The target was a DUF6265 domain-containing protein from Flavobacteriales, and the sequence used may be a single domain of it. Its binding site spanned several β-strands and the adjoining loops, with a mix of nonpolar and charged side chains.

Target sequence: MITSCEHKPSLNNYSWMLGDWEFPGKDTLTFETWDRISDTLFEGYNFKVHDSDTMIKEHLWLESRDGKIILSAKVFGHNEDRRIFFDLALKNLKVARFENHNHDFPTVIEYHKTGHHYMEVKVKNEEYGLPPIIMQKLNEKGELE

Starting minibinder, 79 residues: MKRIGYYGLLVKDPDNPMALYILKDESGKVLYASVSHLKDTNSESIVFENITKEELKEKLKELGFDIDDFEFIDEDPSR

The predicted pose of the binder on its target:
Amino acid sequence: MITSCEHKPSLNNYSWMLGDWEFPGKDTLTFETWDRISDTLFEGYNFKVHDSDTMIKEHLWLESRDGKIILSAKVFGHNEDRRIFFDLALKNLKVARFENHNHDFPTVIEYHKTGHHYMEVKVKNEEYGLPPIIMQKLNEKGELE
Amino acid sequence: MKRIGYYGLLVKDPDNPMALYILKDESGKVLYASVSHLKDTNSESIVFENITKEELKEKLKELGFDIDDFEFIDEDPSR
Repeated sequence: MITSCEHKPSLNNYSWMLGDWEFPGKDTLTFETWDRISDTLFEGYNFKVHDSDTMIKEHLWLESRDGKIILSAKVFGHNEDRRIFFDLALKNLKVARFENHNHDFPTVIEYHKTGHHYMEVKVKNEEYGLPPIIMQKLNEKGELE
Repeated sequence: MKRIGYYGLLVKDPDNPMALYILKDESGKVLYASVSHLKDTNSESIVFENITKEELKEKLKELGFDIDDFEFIDEDPSR
């Protein structure tokens, strides 16, 4: 069959995104977590920790529904806290790129597995991107692998 | 093991703005480095792992970049 025989694409191909991830910066302690809620829903949070206080910056969802894979984000303080939805536009074993061209920035959010325990998150439009966020996976003890 | 990440920007050519990320351990070893094009939505980052800073400089030169042209920023980028 030229198109997929499946009516609901599997999130199993994105299981590499699951886990607790840390962005080692110069001065910041930033995290992104991804948890499996069901076969068709992953839920994520991007947050910053300072002096044991947690500030959630984004609430994230990855969903498989209606023949699509969809990333959505609620960025606190932006877009009146509304969820913005991005459709899967490119997939392979190491890359998941999500696009929404009905909004100025970003129009692309892309997750790229770049090493055994590394992924990069790119946030961009047609004109520019933010510097990529480099995530390193934490083990079950909450330590960098 | 404590790790510190640094971001440098190379923006003098507006058609090819680049970001360089360098992750170092406490000994100064480069655990991970990434070179990324900030405008080309189809480009992939070029990644190096477990190298010295001198080796990174050589590899950047092979790619056409001088590490000293990157302007390292004081604030970490956020999502």

Nothing was tested in an assay; all structures and effects on binding were model predictions. Each candidate was made from, and compared with, the best design so far, called the parent. Mutations always refer to the binder.

## Candidate 1: Y6→L

Y6, in the binder's first strand, packed against target K26. With leucine there, the candidate ranked level with the parent, which was retained. L6 made no lasting target contact, suggesting that this packing contributed little.

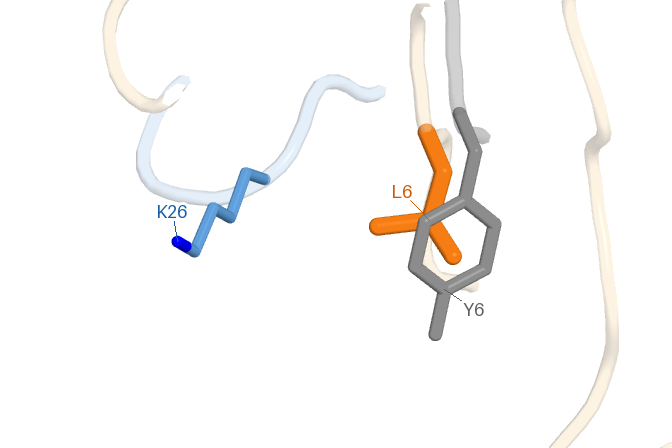
Y6→L beside target K26, with the old side chain gray, the new one orange and target residues blue. Throughout, dashed lines are the polar contacts of just the one model drawn; a bond that most other predictions lack is treated as absent in the text.

## Candidate 2: R3→M/T41→D

R3, in the first strand, hydrogen-bonded to target Q136 and the E145 backbone and lay against L144. Loop residue T41 bonded through its backbone to target R97 and K124. Predicted binding was essentially unchanged, and the parent stayed. M3 kept only the L144 contact, while D41 formed salt bridges with R97 and K124. A loss and a gain may have cancelled, or neither mattered much.

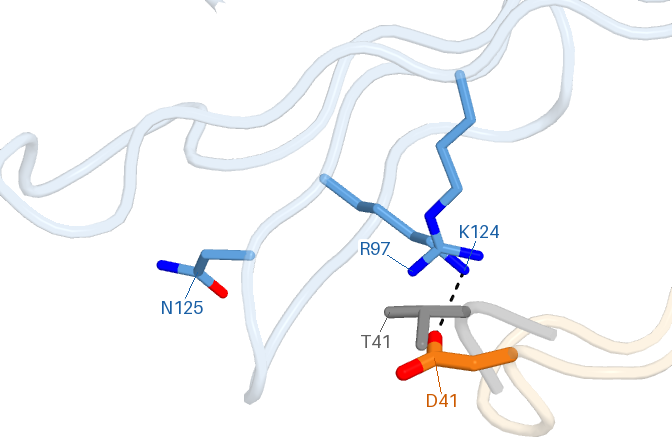
T41→D with target R97, K124 and N125.

## Candidate 3: T41→S

Besides its backbone bonds, T41 packed on target K124. The serine variant scored about the same as the parent and was not kept. S41 bonded only to target R97, so threonine's methyl group and the K124 contacts appeared dispensable.

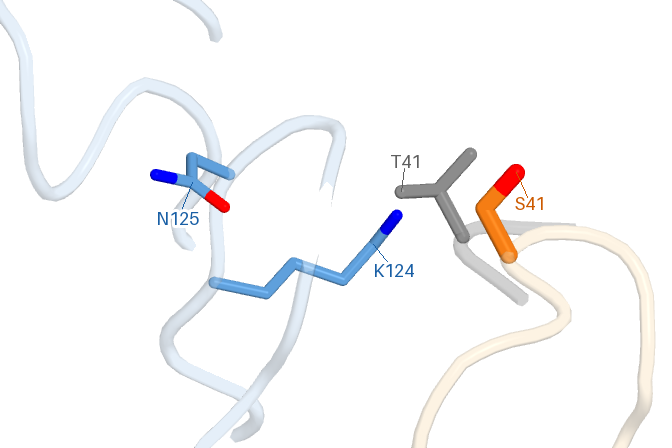
T41→S near target K124 and N125.

## Candidate 4: D76→E

D76, in the binder's C-terminal loop, rested on target G25 and K26 and hydrogen-bonded to T28 and the K26 backbone. The mutation was predicted to improve binding, and this candidate became the parent. E76 kept the T28 bond and packed on target F23 and G25. An extra methylene probably let the same charge sit more comfortably.

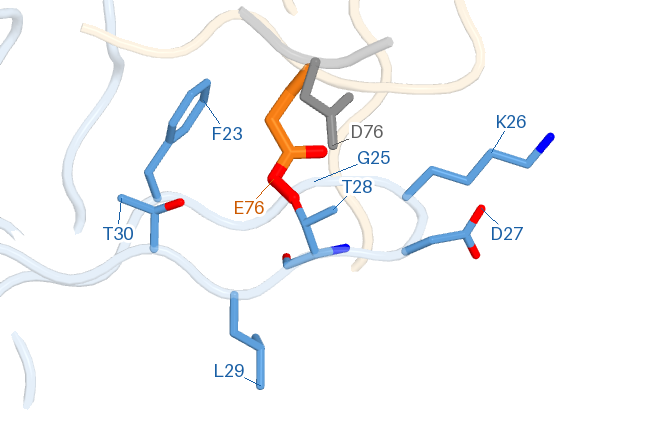
D76→E with target F23, G25, K26 and T28.

## Candidate 5: P77→K

P77, next along that loop, lay against target F23 and P131. Lysine made no appreciable difference to predicted binding and was not adopted. K77 still touched P131, perhaps because its aliphatic stem could substitute for part of the proline ring.

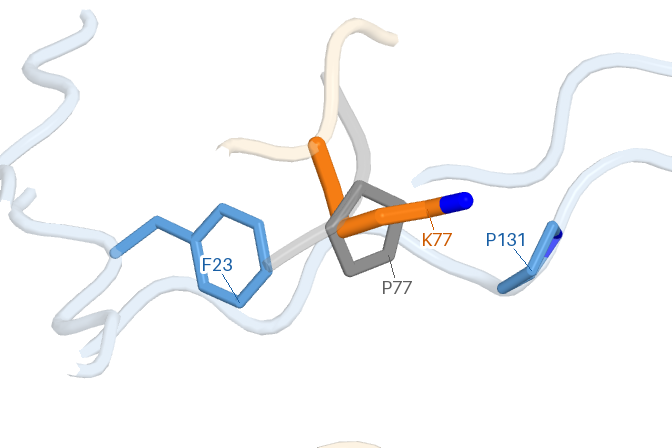
P77→K beside target F23 and P131.

## Candidate 6: E75→F

Loop residue E75 had no consistent contact with the target. The phenylalanine variant was a better predicted binder and took over as parent. F75 packed on target P131, plausibly turning an idle charge into useful nonpolar contact, since aromatic rings sit well against proline. Elsewhere, salt bridges appeared between binder R3 and target E22, and between binder E76 and target K48.

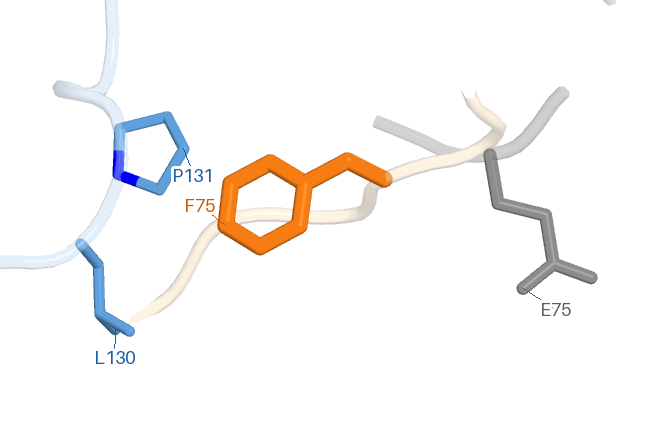
E75→F near target L130 and P131, with the old binder laid onto the new pose.

## Candidate 7: G5→L

G5, in the first strand, made backbone hydrogen bonds with the backbone of target G25 and K26. This candidate ranked far lower than the parent and was dropped. L5 packed on target F23, but the backbone bonds vanished, as did binder Y7's packing on F23. The chains probably approached too closely here to admit a side chain.

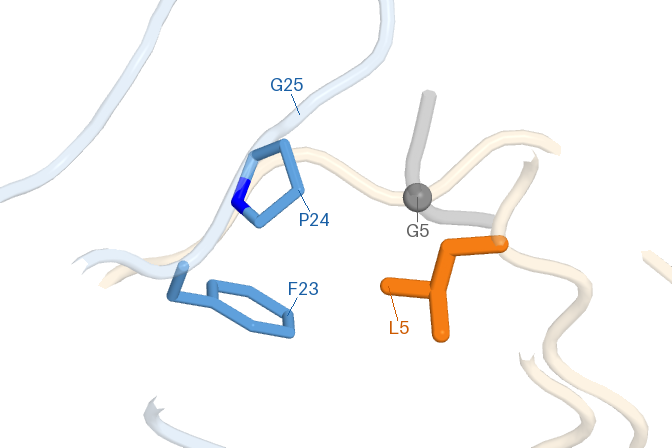
G5→L against target F23, P24 and G25.

## Candidate 8: G5→A/S78→D

G5 supplied those same backbone bonds, while loop residue S78 only grazed the target around E58, V75 and I133. The pair was expected to give a much weaker binder and was discarded. The pose shifted, A5 held no stable contact, and D78 merely brushed the surface, including target K48 and K57. The result fitted a need for glycine at position 5, though the aspartate could have shared the blame.

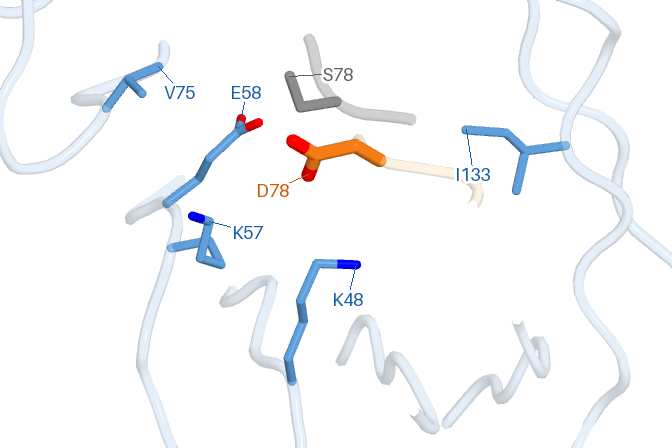
S78→D among target K48, K57, E58, V75 and I133.

## Candidate 9: S34→P

S34, in the third strand, hydrogen-bonded to target E120. Proline was predicted to impair binding severely, so serine stayed. P34 packed on target I134 but had no hydroxyl to offer E120. Lacking a backbone NH, it may also have distorted the strand.

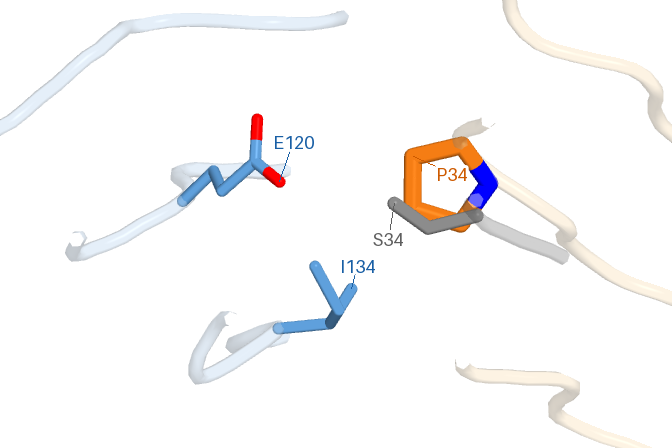
S34→P with target E120 and I134.

## Candidate 10: L38→M

Loop residue L38 made a backbone-to-backbone hydrogen bond with target G129. The methionine variant scored below the parent and was set aside. M38 kept that bond and added packing on target P131, while binder S36 and T41 lost their packing on target P132 and Y128, respectively. The more flexible side chain may have unsettled its neighbours, though the contacts gave no firm explanation.

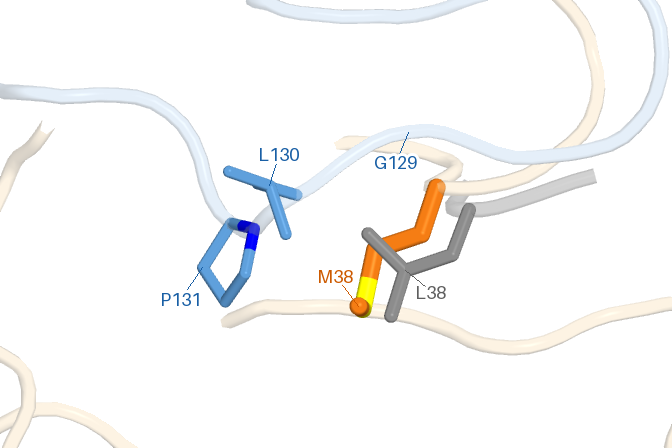
L38→M beside target G129, L130 and P131.

## Candidate 11: S34→K/E49→D

S34 bonded to target E120, and E49, in the fourth strand, packed on target Y118. This was a much poorer predicted binder, and neither mutation was kept. K34 formed a salt bridge with E120, but the shorter D49 no longer held Y118, and binder Y32 lost its bond to target T114. Crowding by lysine or the lost packing could have outweighed the new charge pair.

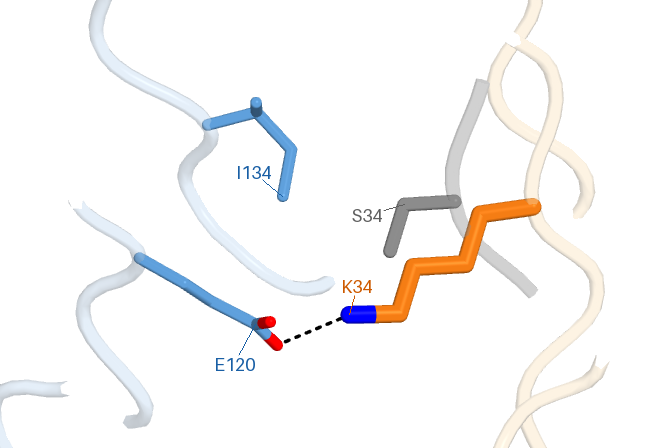
S34→K with target E120 and I134.

## Candidate 12: A19→M/Y21→I

Both positions lay in the second strand. A19 touched target P131, while Y21 packed on target F23 and I134 and bonded to the P24 backbone. The candidate scored far below the parent and was rejected. M19 still touched P131, and I21 packed on P132 and I134 but not F23. Added bulk at 19 or the lost F23 contact might have been responsible; the two could not be separated.

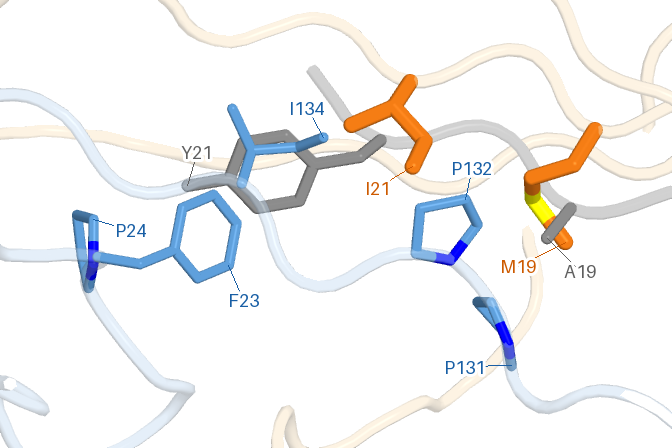
A19→M/Y21→I facing target F23, P24, P131, P132 and I134.

## Candidate 13: Y21→S

Here Y21, with its contacts to target F23, P24 and I134, was replaced alone. The result was expected to be a weaker binder, leaving the parent in place. S21 touched I134 and bonded to the backbone of target P132, but lost F23 and P24. A small polar side chain probably covered this nonpolar patch poorly.

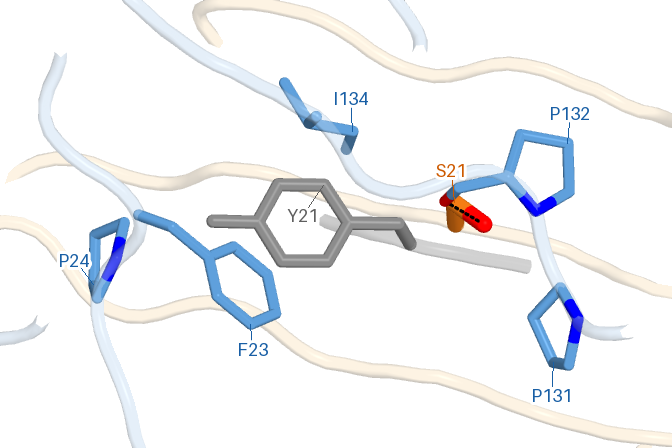
Y21→S with target F23, P24, P131, P132 and I134.

## Candidate 14: R79→T

The binder's last residue, R79, formed salt bridges with target E32 and E58, hydrogen-bonded to Y111, and packed on E58, L60, I109 and I133. Threonine ranked far lower and was not carried forward. T79 contacted only E58. It apparently lacked both the charge to pair with the acids and the length to reach the nonpolar residues.

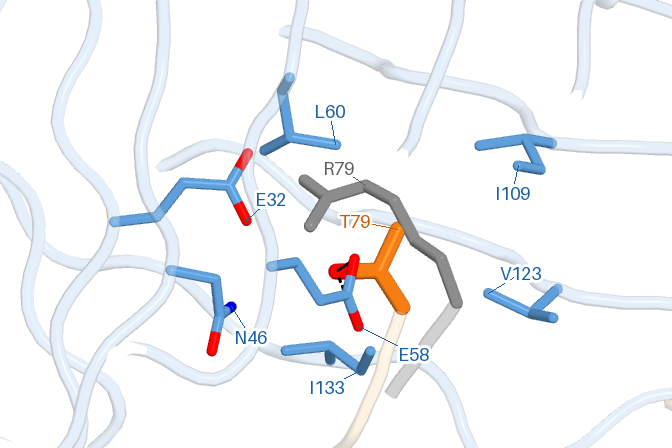
R79→T among target E32, E58, L60, I109 and I133.

## Candidate 15: R79→Y

Tyrosine next replaced the arginine that had bridged target E32 and E58. It was predicted to impair binding, though less than threonine, and arginine remained. Y79 hydrogen-bonded to target E32 and Y111 and packed on E58, L60, V121 and I133. Its size seemed to recover part of arginine's role, but a neutral ring could not form the salt bridges.

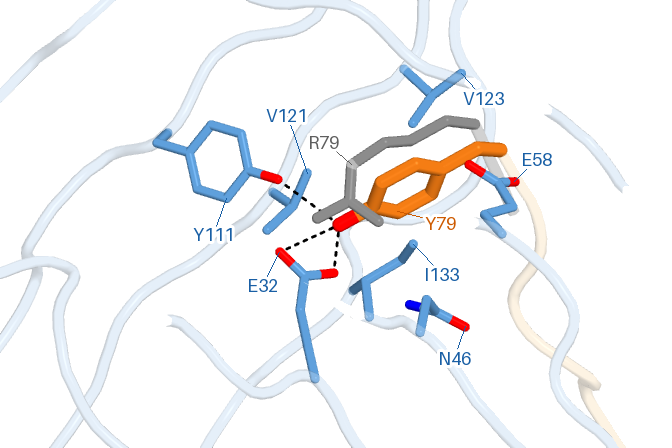
R79→Y among target E32, E58, Y111, V121 and I133.

## Candidate 16: N42→Y

Loop residue N42 hydrogen-bonded to target R97. The tyrosine variant scored on a par with the parent, which was kept. Y42 packed against R97 instead, suggesting that the two contacts were comparable or both minor.

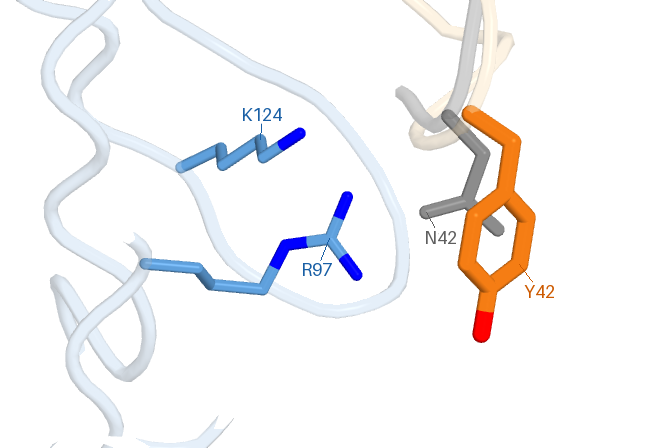
N42→Y near target R97 and K124.

## Candidate 17: Y21→V/S78→T

Y21 covered target F23 and I134 and bonded to the P24 backbone, whereas S78 made only glancing contacts. Together the mutations were expected to give a stronger binder, and this became the parent. V21 gave up the P24 bond but, unlike isoleucine or serine earlier, kept packing on both F23 and I134. T78 settled against target E58 and V75, plausibly helped by its methyl group. Neither mutation was tried alone, so the gain belonged to the pair.

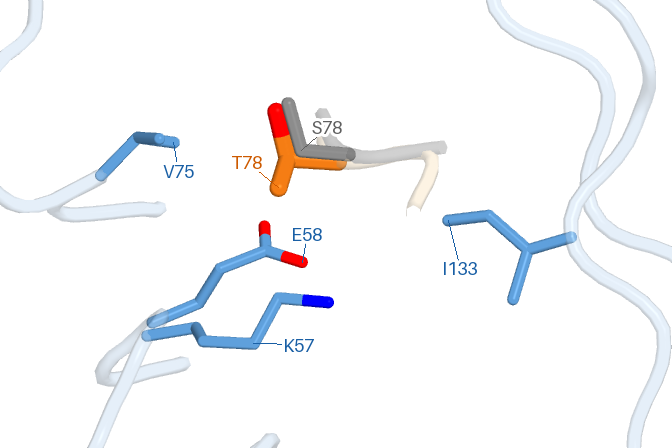
S78→T with target K57, E58, V75 and I133.

## Candidate 18: R3→E/N42→A

In this parent, R3 formed a salt bridge with target E22, bonded to Q136 and packed on P24 and L144; N42 scarcely reached target R97. The candidate was a far poorer predicted binder and was dropped. E3 kept only L144, and A42 had no persistent contact. Placing an acid near E22 was the likelier cause, since methionine at 3 and tyrosine at 42 had been tolerated earlier, but it was not isolated.

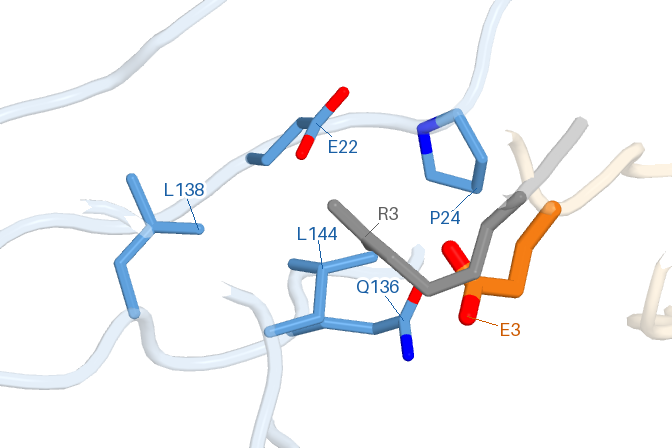
R3→E with target E22, P24, Q136 and L144.

## Candidate 19: F75→W

F75 packed on target P131. Tryptophan scored far below the parent and was not adopted. W75 touched both L130 and P131, but binder G5 lost its backbone bond to target P24 and binder Y7 lost its packing on target F23. The larger ring may have displaced the first strand.

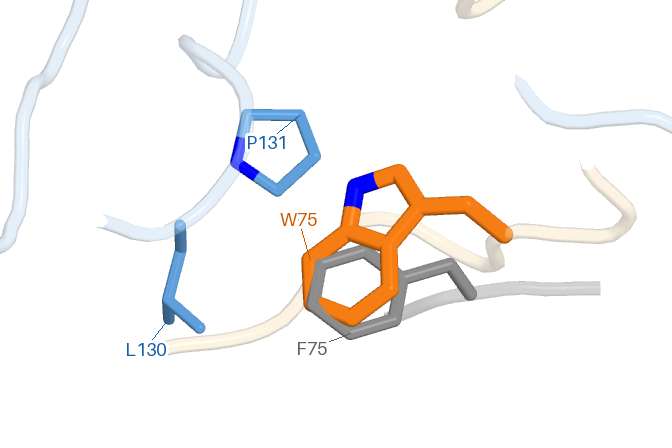
F75→W against target L130 and P131.

## The final design

Candidate 17 was the best overall. It carried Y21→V/E75→F/D76→E/S78→T and ranked far higher than the starting design, with a confidently predicted interface.

Final sequence: MKRIGYYGLLVKDPDNPMALVILKDESGKVLYASVSHLKDTNSESIVFENITKEELKEKLKELGFDIDDFEFIDFEPTR

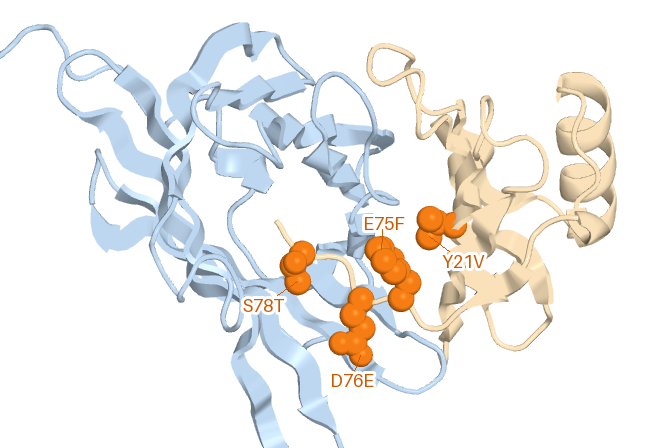
The final complex, with the target pale blue, the binder pale orange and the side chains that differ from the start as orange spheres.

## What the predictions favored

The predictions favored close-fitting nonpolar cover of target F23, P131 and I134, supplied by binder Y7, A19, V21, L38 and F75. Beside that patch, they favored glycine at binder position 5, where the two backbones met, and a small hydrogen-bonding serine at 34, facing target E120.

At the binder's C-terminus, arginine at 79 was preferred for pairing with target E32 and E58 while packing on nearby nonpolar residues. Glutamate suited 76, near target T28, K48 and K57, and threonine at 78 was favored in combination with V21. Arginine at 3 complemented target E22, while binder positions 6, 41, 42 and 77 tolerated the substitutions in candidates 1, 2, 3, 5 and 16.

The predictions argued against a side chain at 5, proline at 34, serine at 21, methionine at 38, tryptophan at 75 and a neutral residue at 79. Less certainly, they disfavored an acid at 3 and added bulk at 19 or 34. A new contact was often not enough when established ones were lost around it.